An exposed β-strand poses a mixed chemical problem: its backbone needs hydrogen-bond partners, its greasy side chains need cover, and its charges need water or an opposite charge. Our target, a CopG family transcriptional regulator from Pseudomonadota, offers just such an edge, surrounded by acidic and aromatic residues. Every structure and binding outcome here is computed, with no experimental measurement behind it.

Target: MKASDLVSIWEAPDNSRLTPKQFSLRLPVHVAAQLSALCEMYPNKTRTEIIGDLLTAALDQLQSSFPTVKGRFVDEFYDHESSEGVKFFEDKGPTNKFRELSNKHFESLEKELGNESPAPLFSSENVVVEEREK

Starting binder: SKKKKIYVISIPALEEFKYSFKRVKERLKGLSEDEELDLILEEYIEYYRYSLTSEDLEFFEKFKNIFKQRLKKLQREAVEEFGEEYKLKSN

Predicted structure:
Amino acid sequence: MKASDLVSIWEAPDNSRLTPKQFSLRLPVHVAAQLSALCEMYPNKTRTEIIGDLLTAALDQLQSSFPTVKGRFVDEFYDHESSEGVKFFEDKGPTNKFRELSNKHFESLEKELGNESPAPLFSSENVVVEEREK
Amino acid sequence: SKKKKIYVISIPALEEFKYSFKRVKERLKGLSEDEELDLILEEYIEYYRYSLTSEDLEFFEKFKNIFKQRLKKLQREAVEEFGEEYKLKSN
């Protein structure tokens, strides 16, 4: 690994940073028991890191469950290597709204942490893709 | 008729191009245009890796050349709006 690679890694957003305000929850007993087991199995991870990682994975999975709603045609590209054209459309479904709102709240939280010009959490453009199965 | 897979992905926009280009521009020296676009795409992926889904990453890998075409289009727009500081070293 070159030193120049480290600068790029260090300047990327660090999604492990914690909010300045605590988020307090009471959990069902069976969930709390499983979290305690994970903490014993992986002692090099804090409870906060384990919960954060699990919630991150759950939010990714939740996004995959949102319905896809095609809107206006955006663009089309042809890939000569795969011999396929790929069309992009606006997403009129919940994914685009979820990401827009997530970026708004991420900006607010990053400003509370002292980052006055935060890069967005999600890319500013999300599209519906139709891909043929071969 | 053939089945279609329909899904939502993130794609780079002008803001994402500007961030990615700025972070790698000193490393573009001596590279071909194709190599320059590769570095810019890799930086985009690295910058957003925690927010990109597995579907996004699979699409970037499968259709790398499509995203390089998109980045080239965005690079031309950036030069047009913000000036030659966004010009690729190979151009």

This 91-residue minibinder lays a strand along target V127 to E131. Its first two helices meet the target loop around S123, and its third crosses target F77, V86 and F88. Each variant mutates the binder and is compared with the baseline, the best design so far.

## Variant 1: I9L and F63H

Q: Binder I9, in the strand, touches target V127 and V129, while F63, in the third helix, touches V86 and E131. Would you keep this variant or drop it?

A: Keep it; predicted binding improves, making this the baseline. L9 retains the backbone bond to target V127 and packs on V129, while H63 meets E84 and V86. Histidine may suit these acidic surroundings better, though either mutation could be responsible.

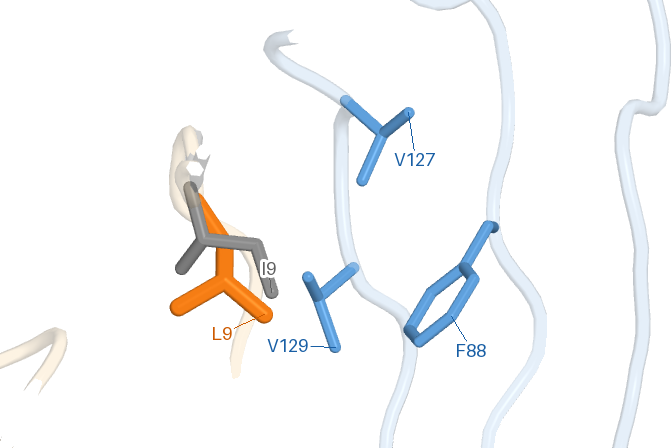
I9L beside target F88, V127 and V129, with the old side chain gray, the new one orange and target residues blue. Each close-up shows one of several predicted models, with close polar atoms joined by dashes; the text follows the consensus of the predictions, so the two can differ.

## Variant 2: R23Q and Y50N

Q: Binder R23 forms a salt bridge with target E11 and bonds to the S8 backbone; Y50 rests on target N15. Does the variant lose affinity?

A: No, predicted affinity holds about level, and the baseline stays. Neither replacement makes a steady contact, suggesting that these outlying interactions contribute little.

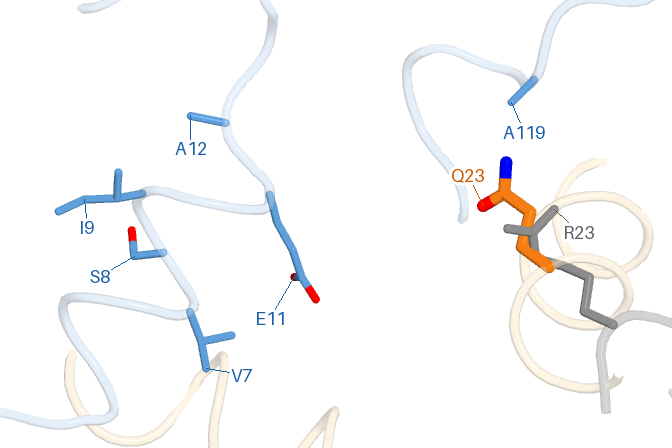
R23Q near target S8 and E11.

## Variant 3: L9S and R27E

Q: Binder L9 pairs with target V127 and covers V129; R27 only grazes target S4 and D5. Does binding go up, down or stay flat?

A: Roughly flat in the prediction, so the baseline stands. E27 has no steady partner. S9 gives up the packing but keeps the backbone bond, which may matter more here.

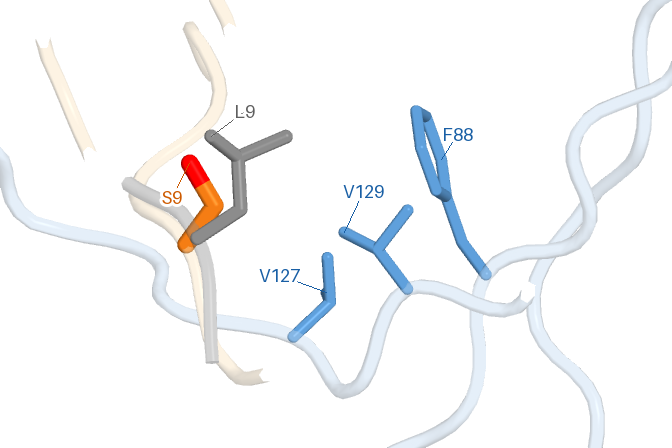
L9S with target F88, V127 and V129.

## Variant 4: I11G and R27E

Q: Just past the strand, binder I11 packs against target F88, E125 and V127, with backbone bonds to S123 and E125. R27 sits at the fringe. What happens to binding?

A: Predicted binding deteriorates, and the variant is dropped. G11 merely brushes target E125. Since R27E was tolerated before, the likely cause is glycine, which removes hydrophobic cover and loosens the backbone.

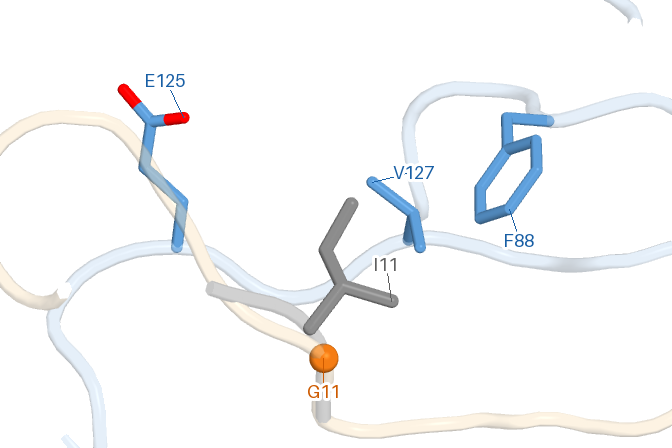
I11G with target F88, E125 and V127.

## Variant 5: K62N and R70E

Q: On the third helix, binder K62 forms salt bridges with target E84 and E131. R70 does so with D75 and E125, and also touches F77. Keep or drop?

A: Drop it; predicted binding suffers badly, and no reliable bound structure emerges. Removing one positive charge and reversing another probably sets the helix against this acidic surface, though their separate effects are unknown.

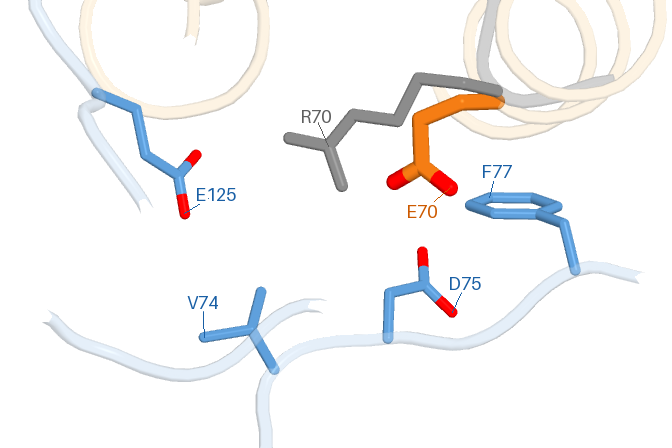
R70E, with the variant laid onto the earlier design's pose, near target D75, F77 and E125.

## Variant 6: K3V and V8I

Q: Binder K3 grazes target E131, and V8 sits against target T68, D91, T95 and N126. Is affinity lost?

A: Yes, the prediction is weaker, so the baseline remains. V3 touches target E130, and I8 trades N126 for V128. Extra hydrophobic bulk may fit poorly in this largely polar patch, or losing a lysine near target glutamates may hurt.

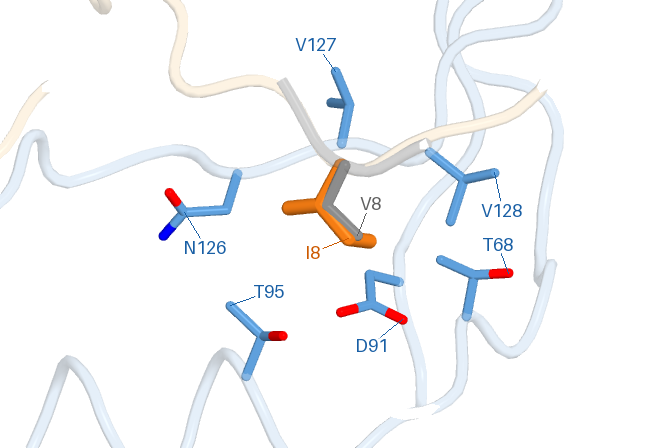
V8I among target T68, D91, T95, N126 and V128.

## Variant 7: Y50N and H63F

Q: Binder Y50 leans on target N15, and H63 on target E84 and V86. Up, down or flat?

A: Down, by prediction, and neither mutation is kept. N50 loses its contact, while F63 packs on target E84, V86 and E131. Y50N was tolerated earlier, which points to phenylalanine, a ring unable to hydrogen-bond with the neighbouring acids.

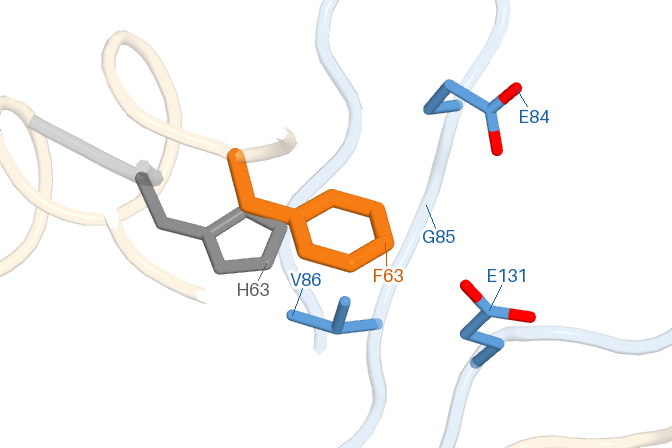
H63F beside target E84, V86 and E131.

## Variant 8: I11H and E16S

Q: Binder I11 covers target F88, E125 and V127. E16, in the first helix, packs on target S123 and hydrogen-bonds to S124. How does binding respond?

A: It is predicted to weaken, leaving the baseline unchanged. H11 keeps isoleucine's contacts, but S16 only skims target S123. Serine is probably too short to bond to this loop, although a polar ring at position 11 could also cost something.

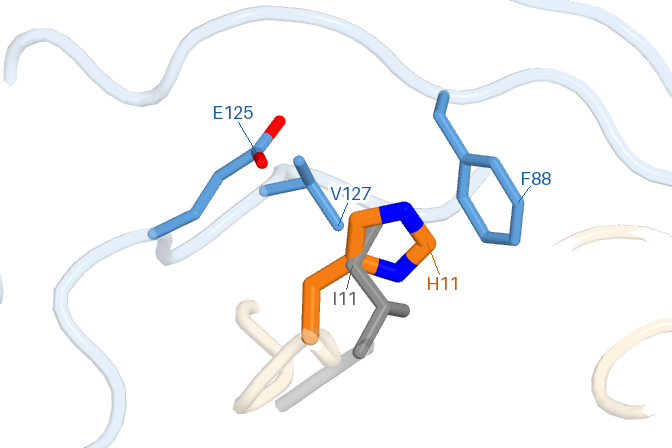
I11H against target F88, E125 and V127.

## Variant 9: I6L and A13N

Q: Binder I6 lightly touches target T68 and V128 to E130, and A13 lightly touches S124 and E125. Would you keep the variant?

A: Drop it; predicted binding suffers. L6 packs on target V128 and E130, and N13 bonds to S124. Binder V8, E16 and F59 each lose some packing, but the contacts offer no clear explanation.

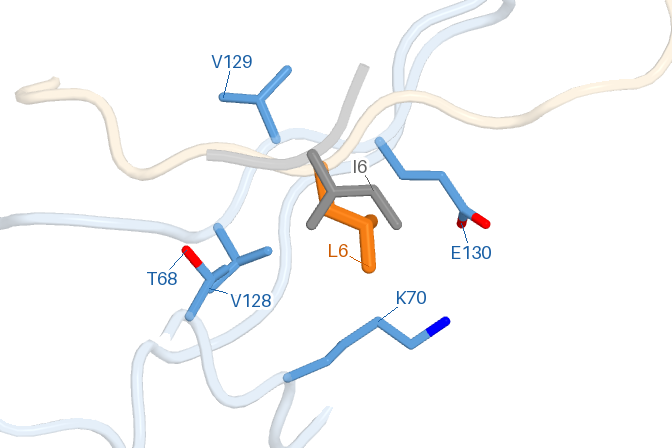
I6L near target T68, V128 and E130.

## Variant 10: Y19Q and E43D

Q: Binder Y19 brushes target A119, and E43, in the second helix, hydrogen-bonds to target S8. Does this variant lose affinity?

A: No, predicted affinity is about the same, and the baseline stays. Q19 makes no lasting contact, while the shorter D43 still reaches target S8, so little seems to be sacrificed.

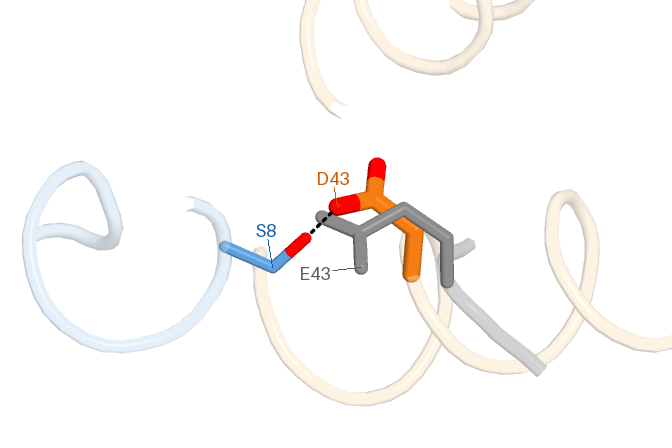
E43D beside target S8.

## Variant 11: Y7M and I66Y

Q: Binder Y7 pairs with the target V129 backbone and hydrogen-bonds to E131. I66 lies on target F77, D79 and V86. Up, down or flat?

A: Up in the prediction, giving a new baseline. M7 keeps the strand pairing and packs on target V129. Y66 contacts target F77 and F88 and bonds to D75. Tyrosine plausibly suits aromatics bordered by an acid, but methionine may share the credit.

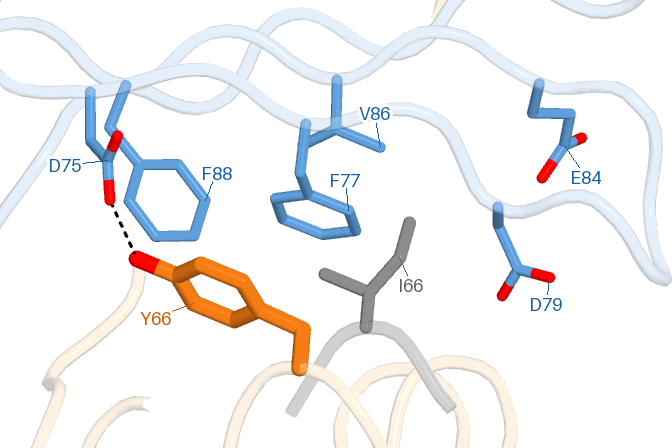
I66Y among target D75, F77, D79, V86 and F88.

## Variant 12: Y47F and Y48F

Q: In the second helix, binder Y47 touches target P13 and A119, and Y48 touches L121, F122 and S123. What happens to binding?

A: It is expected to stay about level, so both tyrosines remain. F47 still meets target A119, and F48 spans P120 to S123. The rings appear to matter more than their hydroxyls.

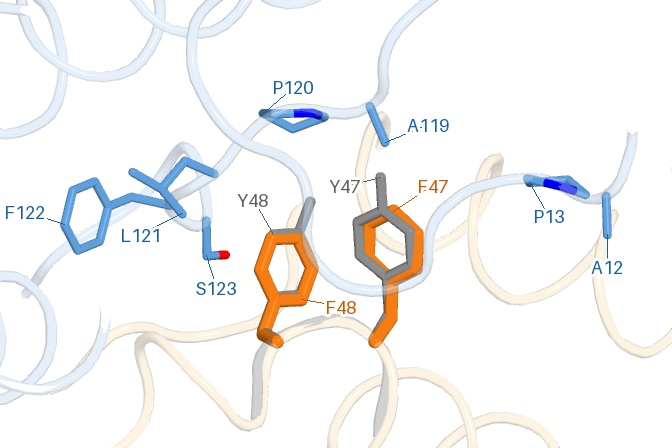
Y47F and Y48F by target P13 and the stretch from A119 to S123.

## Variant 13: V8S and Y50N

Q: Binder V8 packs against target T68, D91 and T95, and Y50 against N15. Keep or drop?

A: Keep it; predicted binding improves, and both mutations enter the baseline. S8 makes only glancing contacts and N50 no steady ones, while binder Y19 and Y47 gain bonds to the backbone of target P118 and P120. Y50N brought no gain in earlier pairings, so a small polar residue at position 8 is the likelier contributor, perhaps by letting the binder settle differently.

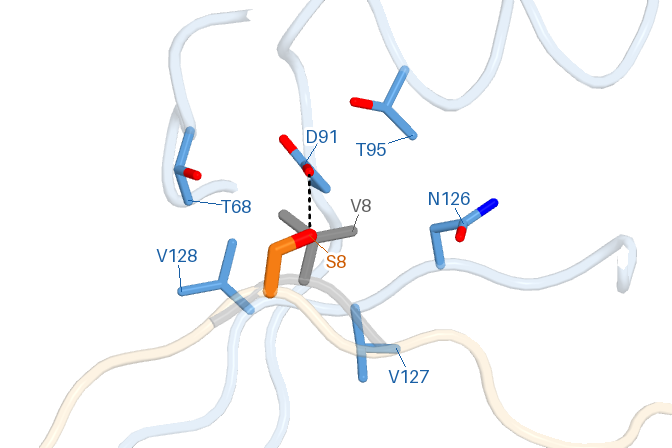
V8S near target T68, D91, T95 and V127.

## Variant 14: L9I and I11V

Q: Binder L9 covers target V129, and I11 covers F88, E125 and V127. Does affinity fall?

A: Yes, predicted affinity drops, and the baseline holds. I9 keeps leucine's contacts, but V11 no longer reaches target F88, and binder S10 and Y19 lose hydrogen bonds. The pair may subtly shift the strand, though neither mutation can be singled out.

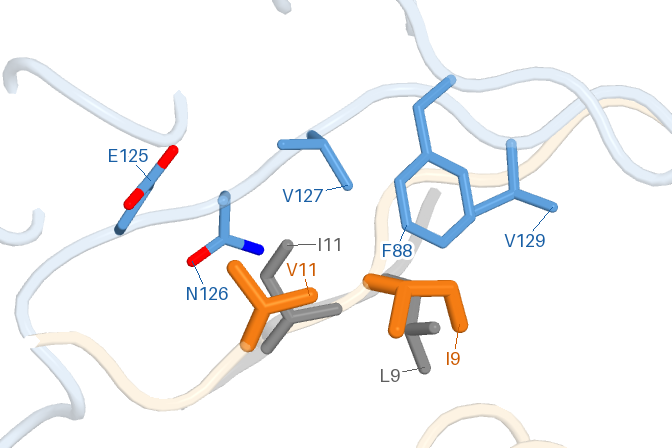
L9I and I11V along target F88, E125, V127 and V129.

## Variant 15: K5L and H63Y

Q: Binder K5 pairs with the target E131 backbone. H63 now packs on target F77, D79 and V86 and hydrogen-bonds to D79 and E131. Up, down or flat?

A: Predicted binding is essentially flat, so nothing is carried forward. L5 preserves the backbone bond, and Y63 still bonds to target E131. A ring with a polar group seems to be what position 63 needs.

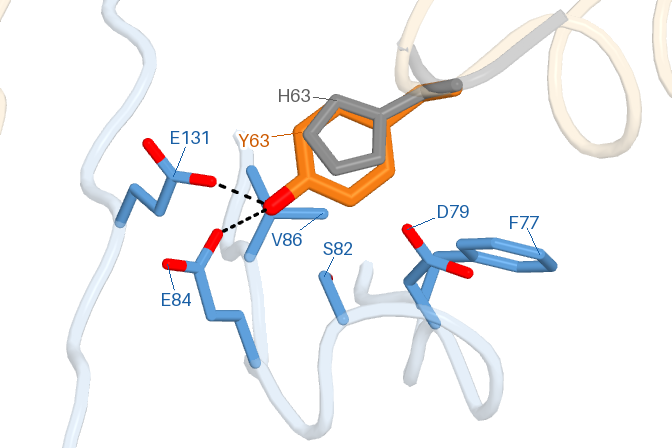
H63Y among target F77, D79, V86 and E131.

## Variant 16: A13S and S51G

Q: Binder A13 skims target S124 and E125, and S51, in the second helix, skims target R99. What happens to binding?

A: It deteriorates sharply in the prediction, and the variant is discarded. S13 bonds to target S124 and G51 grazes L121 and F122, while binder I11, E16 and Y19 lose contacts. Glycine may destabilize the helix. As with A13N, a new bond to S124 also coincides with E16 losing its packing there, hinting at competition.

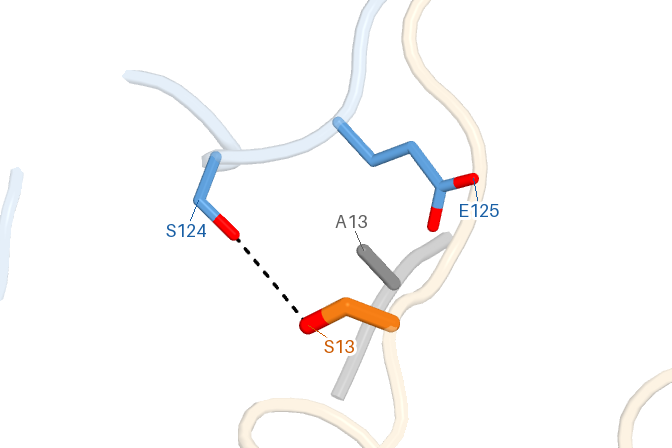
A13S beside target S124 and E125.

## Variant 17: K3S and Y66I

Q: Binder K3 hovers by target E131 to E133. Y66 bonds to target D75 and packs on F77 and F88. Would you keep this variant?

A: Drop it; predicted binding suffers. S3 has no steady partner, and I66 spreads over target F77, Y78, D79, V86 and F88 without the D75 bond. Losing that bond or the lysine's attraction to nearby glutamates could be responsible.

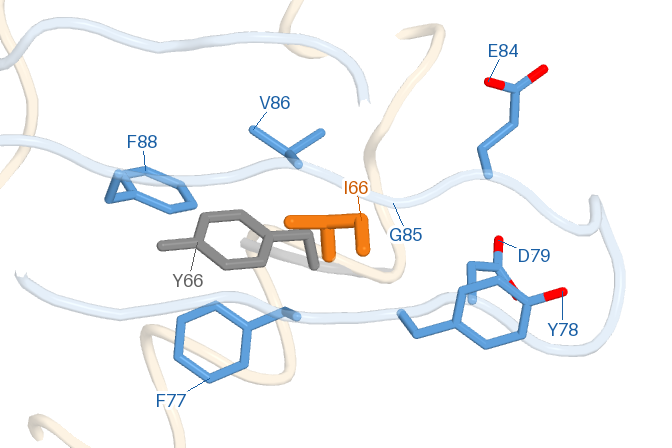
Y66I, with the old binder laid onto the new pose, near target F77, D79, V86 and F88.

## Variant 18: I11V and Y66I

Q: Binder I11 and Y66 both touch target F88, and Y66 also bonds to D75. Is affinity lost?

A: No, predicted affinity is roughly preserved, and the baseline stays. V11 lets go of target F88, while I66 covers it along with F77 and V86. Both mutations can evidently be tolerated, which casts suspicion on their earlier partners, L9I and K3S, although effects need not add up simply.

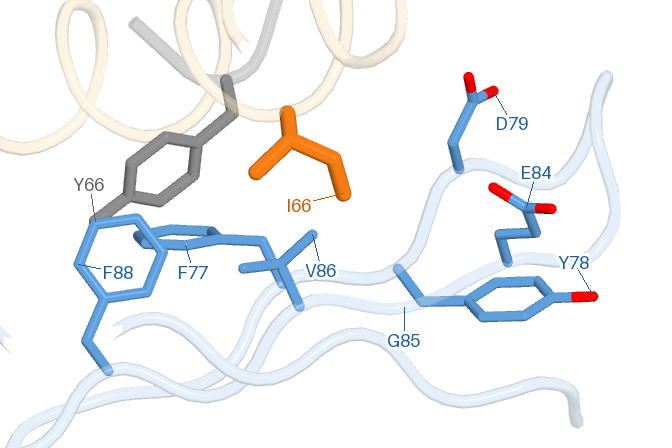
Y66I against target F77, D79, V86 and F88.

## What this target wants

The best design is variant 13, carrying Y7M, V8S, I9L, Y50N, F63H and I66Y. It is predicted to bind far better than the start, with a confidently modelled interface.

Final binder: SKKKKIMSLSIPALEEFKYSFKRVKERLKGLSEDEELDLILEEYIEYYRNSLTSEDLEFFEKHKNYFKQRLKKLQREAVEEFGEEYKLKSN

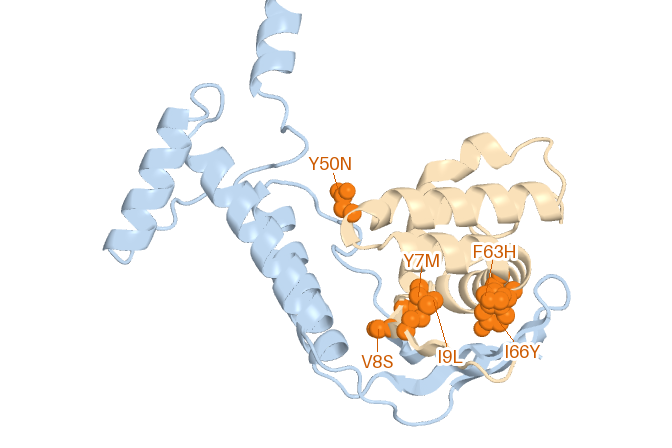
The final complex, with the target pale blue, the binder pale orange and side chains that differ from the start as orange spheres.

The predictions favor a binder strand whose positions 5, 7, 9 and 11 pair with the backbone of target E131, V129, V127 and E125. Position 11 does best with a branched hydrophobic side chain, and position 8 with a small polar one. Along the target loop from P118 to S124, the favored design uses glutamate at binder position 16 and aromatic rings at 47 and 48.

On the third helix, the predictions favor positive charges at 62 and 70, a hydrogen-bonding ring at 63, and tyrosine at 66 over the target's phenylalanines, with isoleucine tolerated in one pairing. Outlying binder contacts at 23 and 50 appear dispensable.

Above all, they argue against stripping positive charge from the third helix. With less certainty, since mutations came in pairs, they also discourage glycine at 11 or 51, added bulk at 8, polar replacements for A13 and loss of the lysine at 3.